User: What is the target?

Expert: It is a bacterial protein containing a heavy-metal-associated (HMA) domain. The site lies across two helices and nearby loops.

User: Here is the target: MTDITLTVTGMSCGGCVNSVQNVLKALPGVQTVEVTLSPGQARVSYDDSRVDRAALVAAIVGAGFGVSD

And the starting nanobody: DVQLVESGGGLVQPGGSLRLSCAASGFTSSINQMSWFRQAPGKEREFIGAIIIRVGYTYYAVSEKGRFTISRDNSKNTLYLQMNSLRPEDTAVYYCAAFVLDLSSPDGGGYDYWGQGTLVTVSS

Expert: That nanobody is the first working design, the base for further mutations. Numbering runs sequentially along each chain, without an antibody scheme. All structures and binding effects here are computed, not measured.

User: How do valine 55 to isoleucine and tyrosine 57 to phenylalanine change binding?

Expert: In the binder's CDR2 loop, Val55 touches target Val61, and Tyr57 covers target Ala54, Ala55 and Ala58. The pair sharply erodes predicted binding. No reliable pose emerges, so either the added bulk or the missing hydroxyl could be responsible.

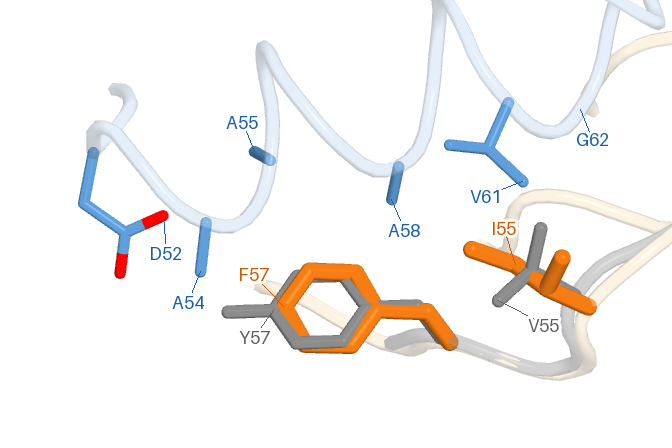
Tyrosine 57 to phenylalanine and valine 55 to isoleucine on the earlier pose, old side chains gray and new orange, with target Ala55, Ala58 and Val61 in blue. The close-ups each come from a single predicted structure, whose polar contacts are dashed; the text counts only contacts that most of the models share.

User: Do tyrosine 59 to aspartate and phenylalanine 99 to histidine undermine the working design?

Expert: Tyr59 rests on target Leu27 and Ala55, and Phe99, in CDR3, on target Asn22, Val23 and Ala26. Yes, predicted binding suffers badly. The new contacts are uncertain, but polar replacements probably suit these largely nonpolar patches poorly.

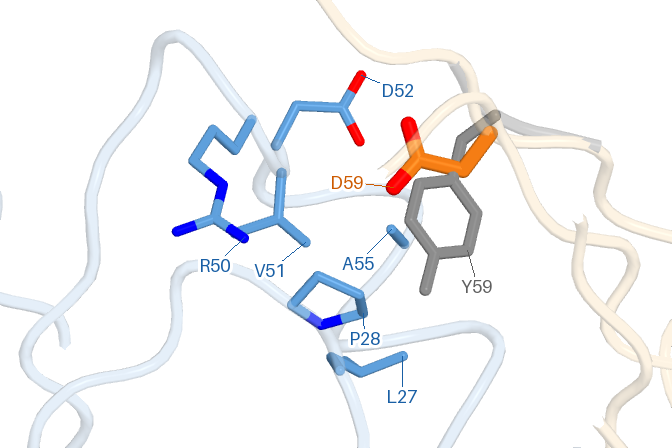
Tyrosine 59 to aspartate, overlaid near target Leu27 and Ala55.

User: Characterise the outcome of valine 55 to serine with tyrosine 59 to leucine.

Expert: Val55 meets target Val61, and Tyr59 target Leu27 and Ala55. Predicted binding is severely impaired. The binder cannot be placed with confidence; both side chains shrink, perhaps leaving the helix less covered.

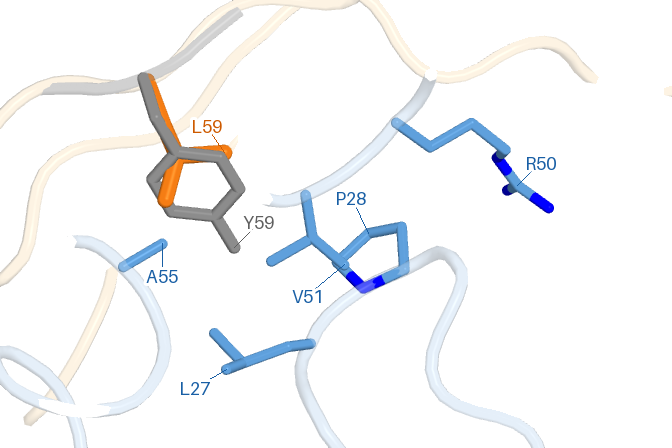
Tyrosine 59 to leucine, overlaid near target Leu27 and Ala55.

User: Do isoleucine 52 to threonine and tyrosine 59 to valine make a better binder?

Expert: Ile52, in CDR2, lies against target Ala58 and Ala59, beside the patch under binder Tyr59. No, a far worse one is predicted. There is no dependable pose, though lost hydrophobic surface at either position is a plausible cause.

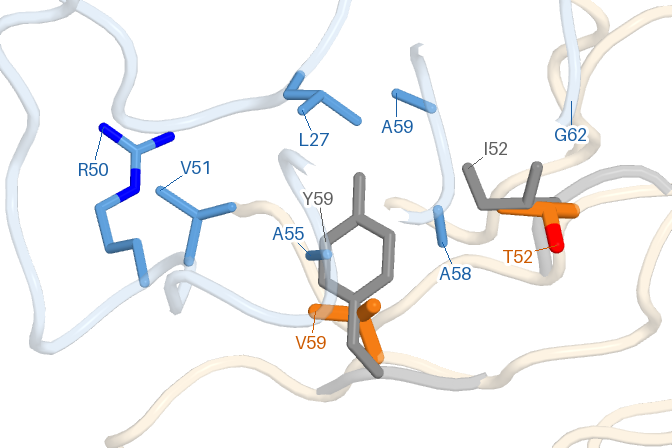
Tyrosine 59 to valine and isoleucine 52 to threonine, overlaid near target Ala55, Ala58 and Ala59.

User: Is tyrosine 57 to tryptophan with phenylalanine 99 to methionine worth it?

Expert: Tyr57 covers the alanines of one target helix, and Phe99 sits around Val23 on the other. Probably not; binding is predicted to fall steeply. The pose is unresolved. Tryptophan may be too bulky, or flexible methionine a poor substitute for a flat ring.

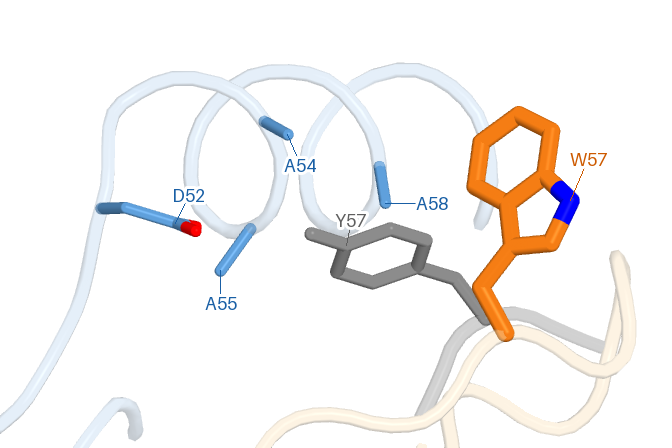
Tyrosine 57 to tryptophan, overlaid near target Ala54, Ala55 and Ala58.

User: What's the likely effect of leucine 103 to arginine?

Expert: Leu103, in CDR3, leans on target Phe65. Likely no real change. Arginine keeps that contact and hydrogen-bonds to the backbone of target Ala63, a gain perhaps offset by the cost of shedding water. The starting nanobody remains the working design.

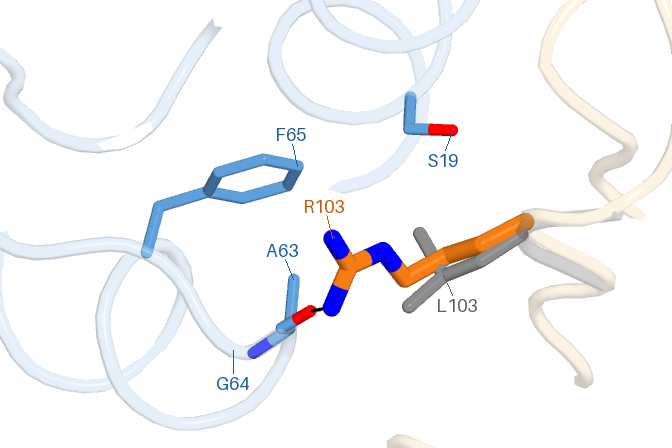
Leucine 103 to arginine, beside target Ala63 and Phe65.

User: How do tyrosine 57 to lysine and proline 106 to asparagine change binding?

Expert: Tyr57 lies on the target's alanine patch, while Pro106, in CDR3, only grazes target Gly15 and Asn18. They greatly erode predicted binding. With no trustworthy pose, both a lost ring and a looser loop remain possible explanations.

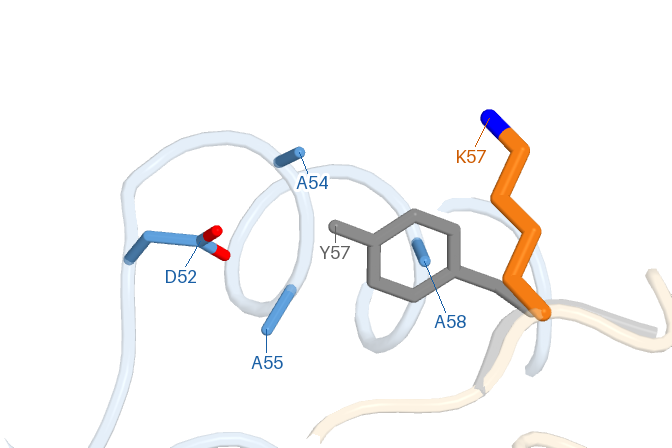
Tyrosine 57 to lysine, overlaid near target Asp52 and Ala55.

User: Does tyrosine 57 to threonine alone undermine the working design?

Expert: The tyrosine spans target Ala54, Ala55 and Ala58. Yes, predicted binding weakens. Threonine's contacts are uncertain, but it is probably too short to cover that patch.

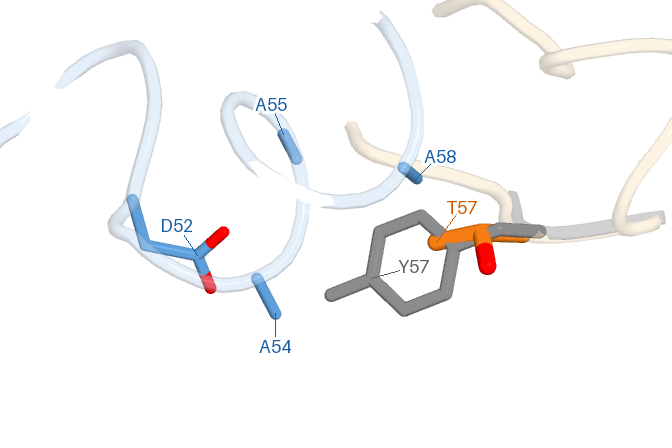
Tyrosine 57 to threonine, with target Ala54, Ala55 and Ala58.

User: Characterise arginine 54 to tyrosine together with tyrosine 57 to lysine.

Expert: Arg54, in CDR2, touches target Gly62, along the helix from the alanines under binder Tyr57. Predicted binding is impaired. No clear pose results, and neither mutation is isolated, though the loss fits a preference for tyrosine at 57.

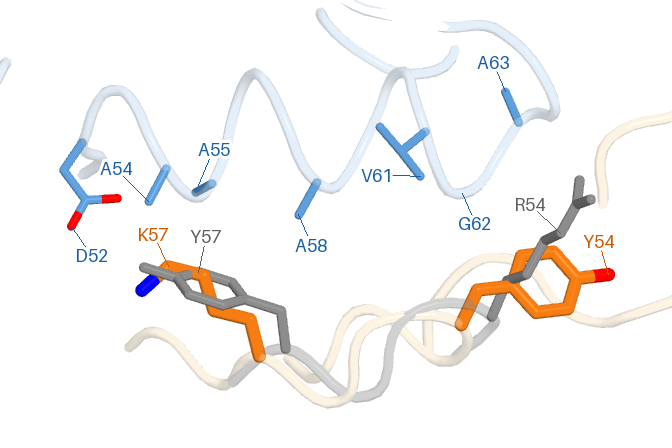
Tyrosine 57 to lysine and arginine 54 to tyrosine, with target Ala55, Ala58 and Gly62.

User: Do valine 55 to glutamine and glycine 108 to glutamine make a better binder?

Expert: Val55 contacts target Val61, and the backbone of Gly108, in CDR3, hydrogen-bonds to target Ser19 and Asn22. No, the prediction is a worse one. Its placement is unreliable; glutamine might crowd the backbone's approach at 108 or be too polar at 55.

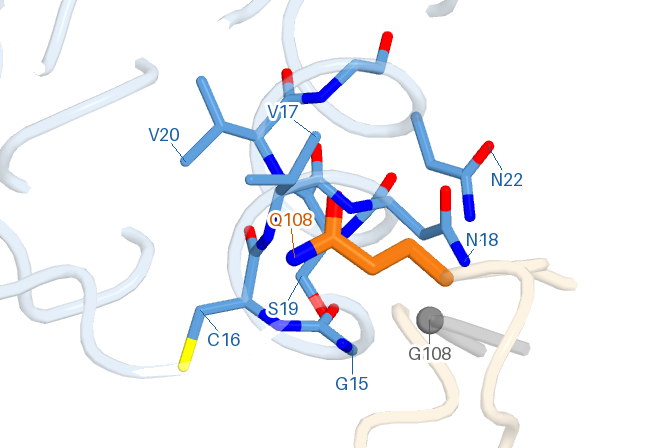
Glycine 108 to glutamine, overlaid near target Ser19 and Asn22.

User: Is tyrosine 57 to leucine with leucine 103 to valine worthwhile?

Expert: Tyr57 rests on the target's alanines, and Leu103 on target Phe65. Probably not; a large drop in binding is predicted. No firm pose explains it, but keeping both positions hydrophobic appears insufficient.

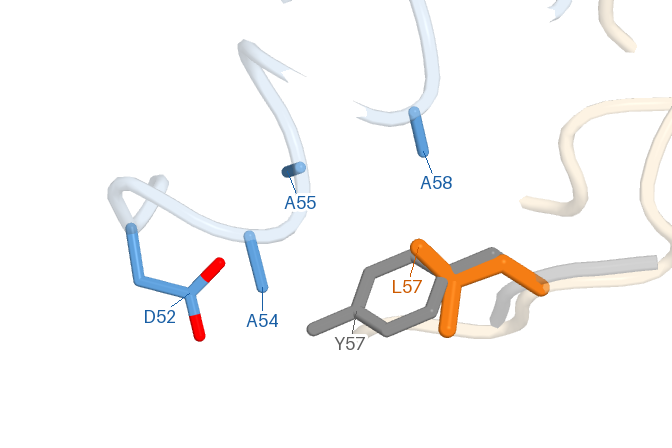
Tyrosine 57 to leucine, overlaid near target Ala54, Ala55 and Ala58.

User: What's the likely effect of asparagine 32 to aspartate with glutamine 33 to phenylalanine?

Expert: Both are in CDR1. Asn32 brushes target Val23, Ala59, Gly62 and Ala63, and Gln33 skims target Ala26 and Leu27. A gain in binding is predicted, making this the working design.

Phe33 settles against target Val23, Ala26, Leu27 and Ala59, while Asp32 only grazes target Gly62. Binder Ile52 gains target Ala55 and binder Tyr111 reaches target Pro28, though binder Leu101 loses target Ala63. The ring plausibly fills a hydrophobic space between the helices, but the aspartate's share cannot be separated.

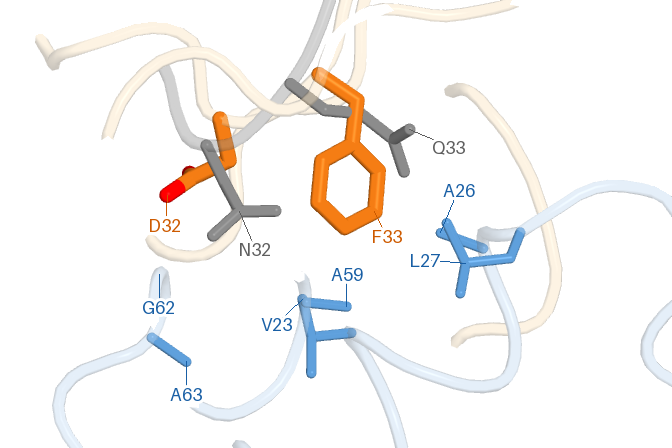
Glutamine 33 to phenylalanine and asparagine 32 to aspartate, with target Val23, Ala26, Leu27 and Ala59.

User: How do serine 29 to phenylalanine and aspartate 112 to tryptophan change binding?

Expert: Neither Ser29, in CDR1, nor Asp112, in CDR3, touches the target consistently. The pair boosts predicted binding, and both are carried forward.

Trp112 reaches target Ala26, while Phe29 makes no lasting contact. Binder Leu101 gains target Val23, but binder Phe33, Ile52 and Tyr59 lose target Ala59, Ala55 and Leu27, respectively. Tryptophan may extend the nonpolar interface, although neither mutation is tested alone.

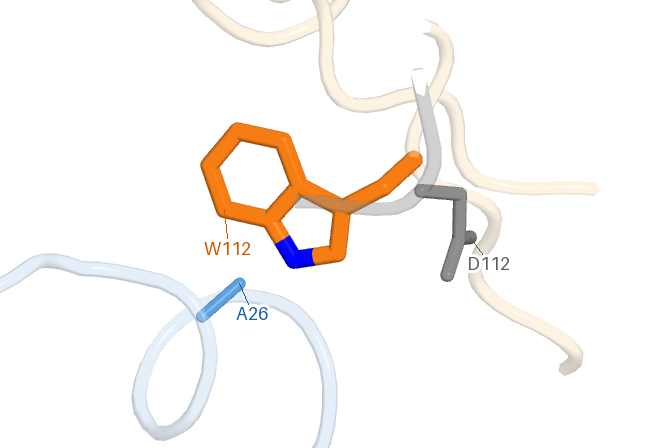
Aspartate 112 to tryptophan, beside target Ala26.

User: Do aspartate 32 to isoleucine and phenylalanine 33 to tyrosine undermine the working design?

Expert: Asp32 lightly touches target Val23, Gly62 and Ala63, and Phe33 sits on target Val23, Ala26 and Leu27. Yes, predicted binding declines, so neither is kept.

Ile32 contacts target Val23. Tyr33 retains the ring's contacts, adds target Ala59 and hydrogen-bonds to the backbone of target Val23. Binder Tyr59 regains target Leu27, while binder Leu101 loses target Val23. These contacts don't explain the decline; burying a hydroxyl or removing the charge may be costly.

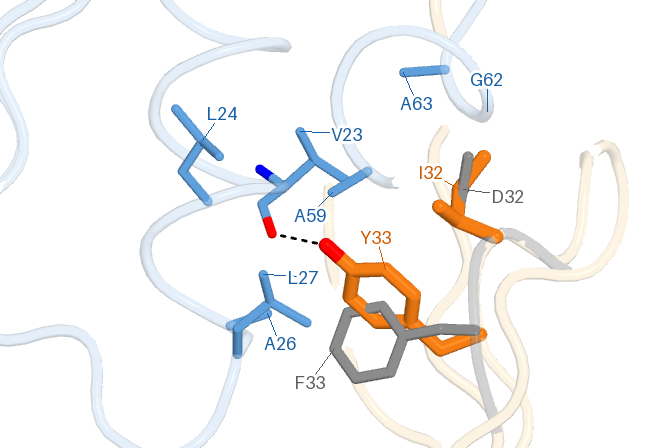
Phenylalanine 33 to tyrosine and aspartate 32 to isoleucine, with target Val23, Leu27 and Ala59.

User: Characterise the outcome of valine 100 to lysine.

Expert: Val100, in CDR3, has no stable contact with the target. Predicted binding improves, and this becomes the working design. Lys100 also stays off the target, though binder Asp32 now rests on target Val23. The effect may be indirect, through loop shape or charge.

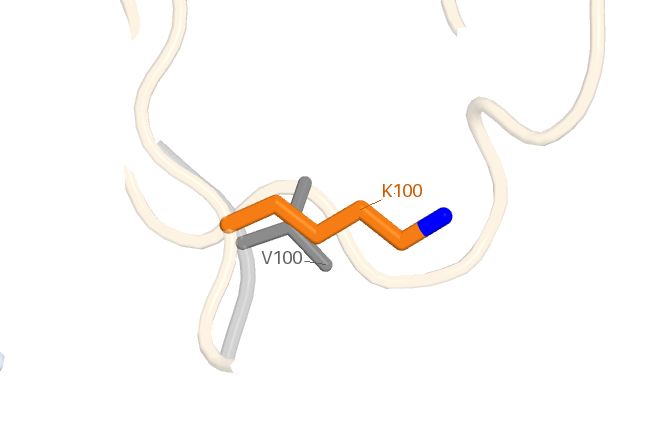
Valine 100 to lysine, with no target residue near enough to draw.

User: Does phenylalanine 99 to leucine make a better binder?

Expert: Phe99 spans target Asn22, Val23 and Ala26. No, a much worse one is predicted, so phenylalanine stays. Leucine keeps only target Ala26. Binder Asp32, Phe37 and Leu101 lose target Val23, Pro28 and Ser19, respectively, while binder Leu103 picks up that serine. The broad ring probably both covers the helix and supports neighbouring contacts.

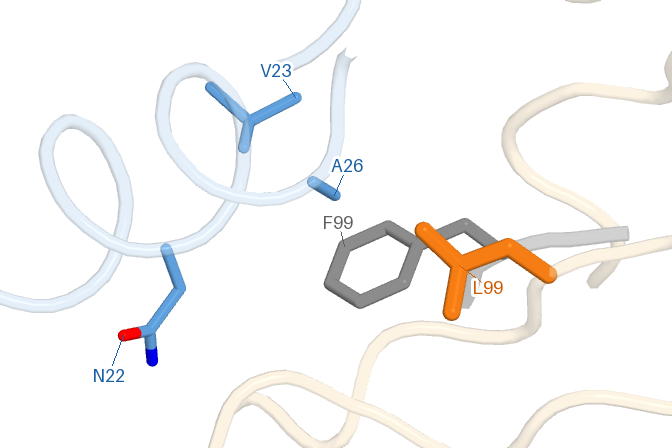
Phenylalanine 99 to leucine, with target Asn22, Val23 and Ala26.

User: Is arginine 54 to tyrosine worth it on its own?

Expert: In the working design, Arg54 lies against target Gly62 and hydrogen-bonds to its backbone. Probably not; binding is predicted to fall. Tyrosine keeps the contact without the hydrogen bond, and binder Phe33 loses target Val23. Arginine's flexible reach probably suits this backbone better, and it stays.

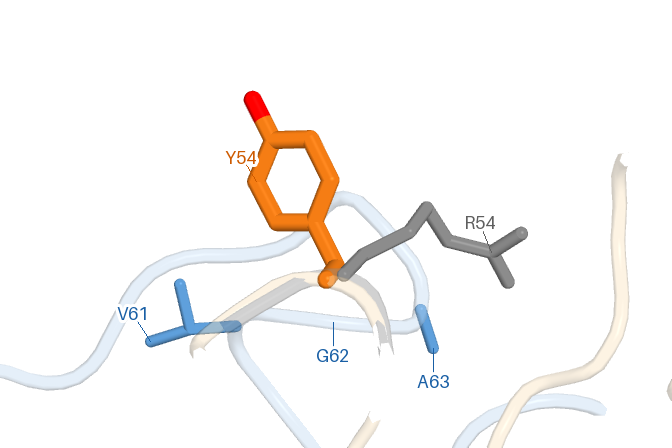
Arginine 54 to tyrosine, with target Val61, Gly62 and Ala63.

User: Which design is best overall?

Expert: It combines serine 29 to phenylalanine, asparagine 32 to aspartate, glutamine 33 to phenylalanine, valine 100 to lysine and aspartate 112 to tryptophan. It is predicted to bind far better than the start, with a confidently modelled interface.

Its sequence is: DVQLVESGGGLVQPGGSLRLSCAASGFTFSIDFMSWFRQAPGKEREFIGAIIIRVGYTYYAVSEKGRFTISRDNSKNTLYLQMNSLRPEDTAVYYCAAFKLDLSSPDGGGYWYWGQGTLVTVSS

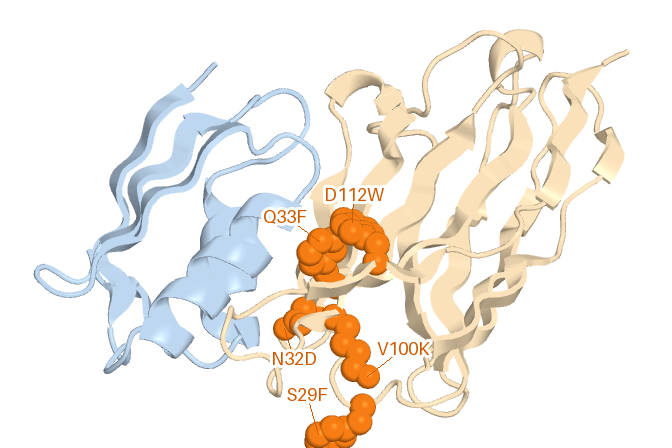
The final complex, target pale blue and binder pale orange, with side chains that differ from the start as orange spheres.

User: What does this target want from a binder?

Expert: The predictions favor broad rings over the target's small nonpolar residues. Binder Phe33, Phe99, Leu101 and Trp112 cover the helix bearing target Val23 and Ala26, with framework Phe37 and Phe47 on target Pro28. Hydrophobic Ile52 and Val55 and aromatic Tyr57 and Tyr59 of the binder cover the alanine-rich helix.

Hydrogen bonds border this surface: binder Tyr57 to target Asp52, binder Arg54 to the backbone of target Gly62, and the backbones of binder Val62 and Gly108 to target Ser49 and Asn22. Away from the interface, lysine is favored at binder position 100, while binder Phe29 and Asp32 are supported only as members of pairs.

The predictions argue against shrinking binder Phe99 or giving up Arg54's hydrogen bond. Every design replacing binder Tyr57 or Tyr59 also fares worse, though mostly alongside another mutation. Extra hydrogen bonds alone are a poor guide, since the designs with binder Arg103 and Tyr33 form them without any predicted gain.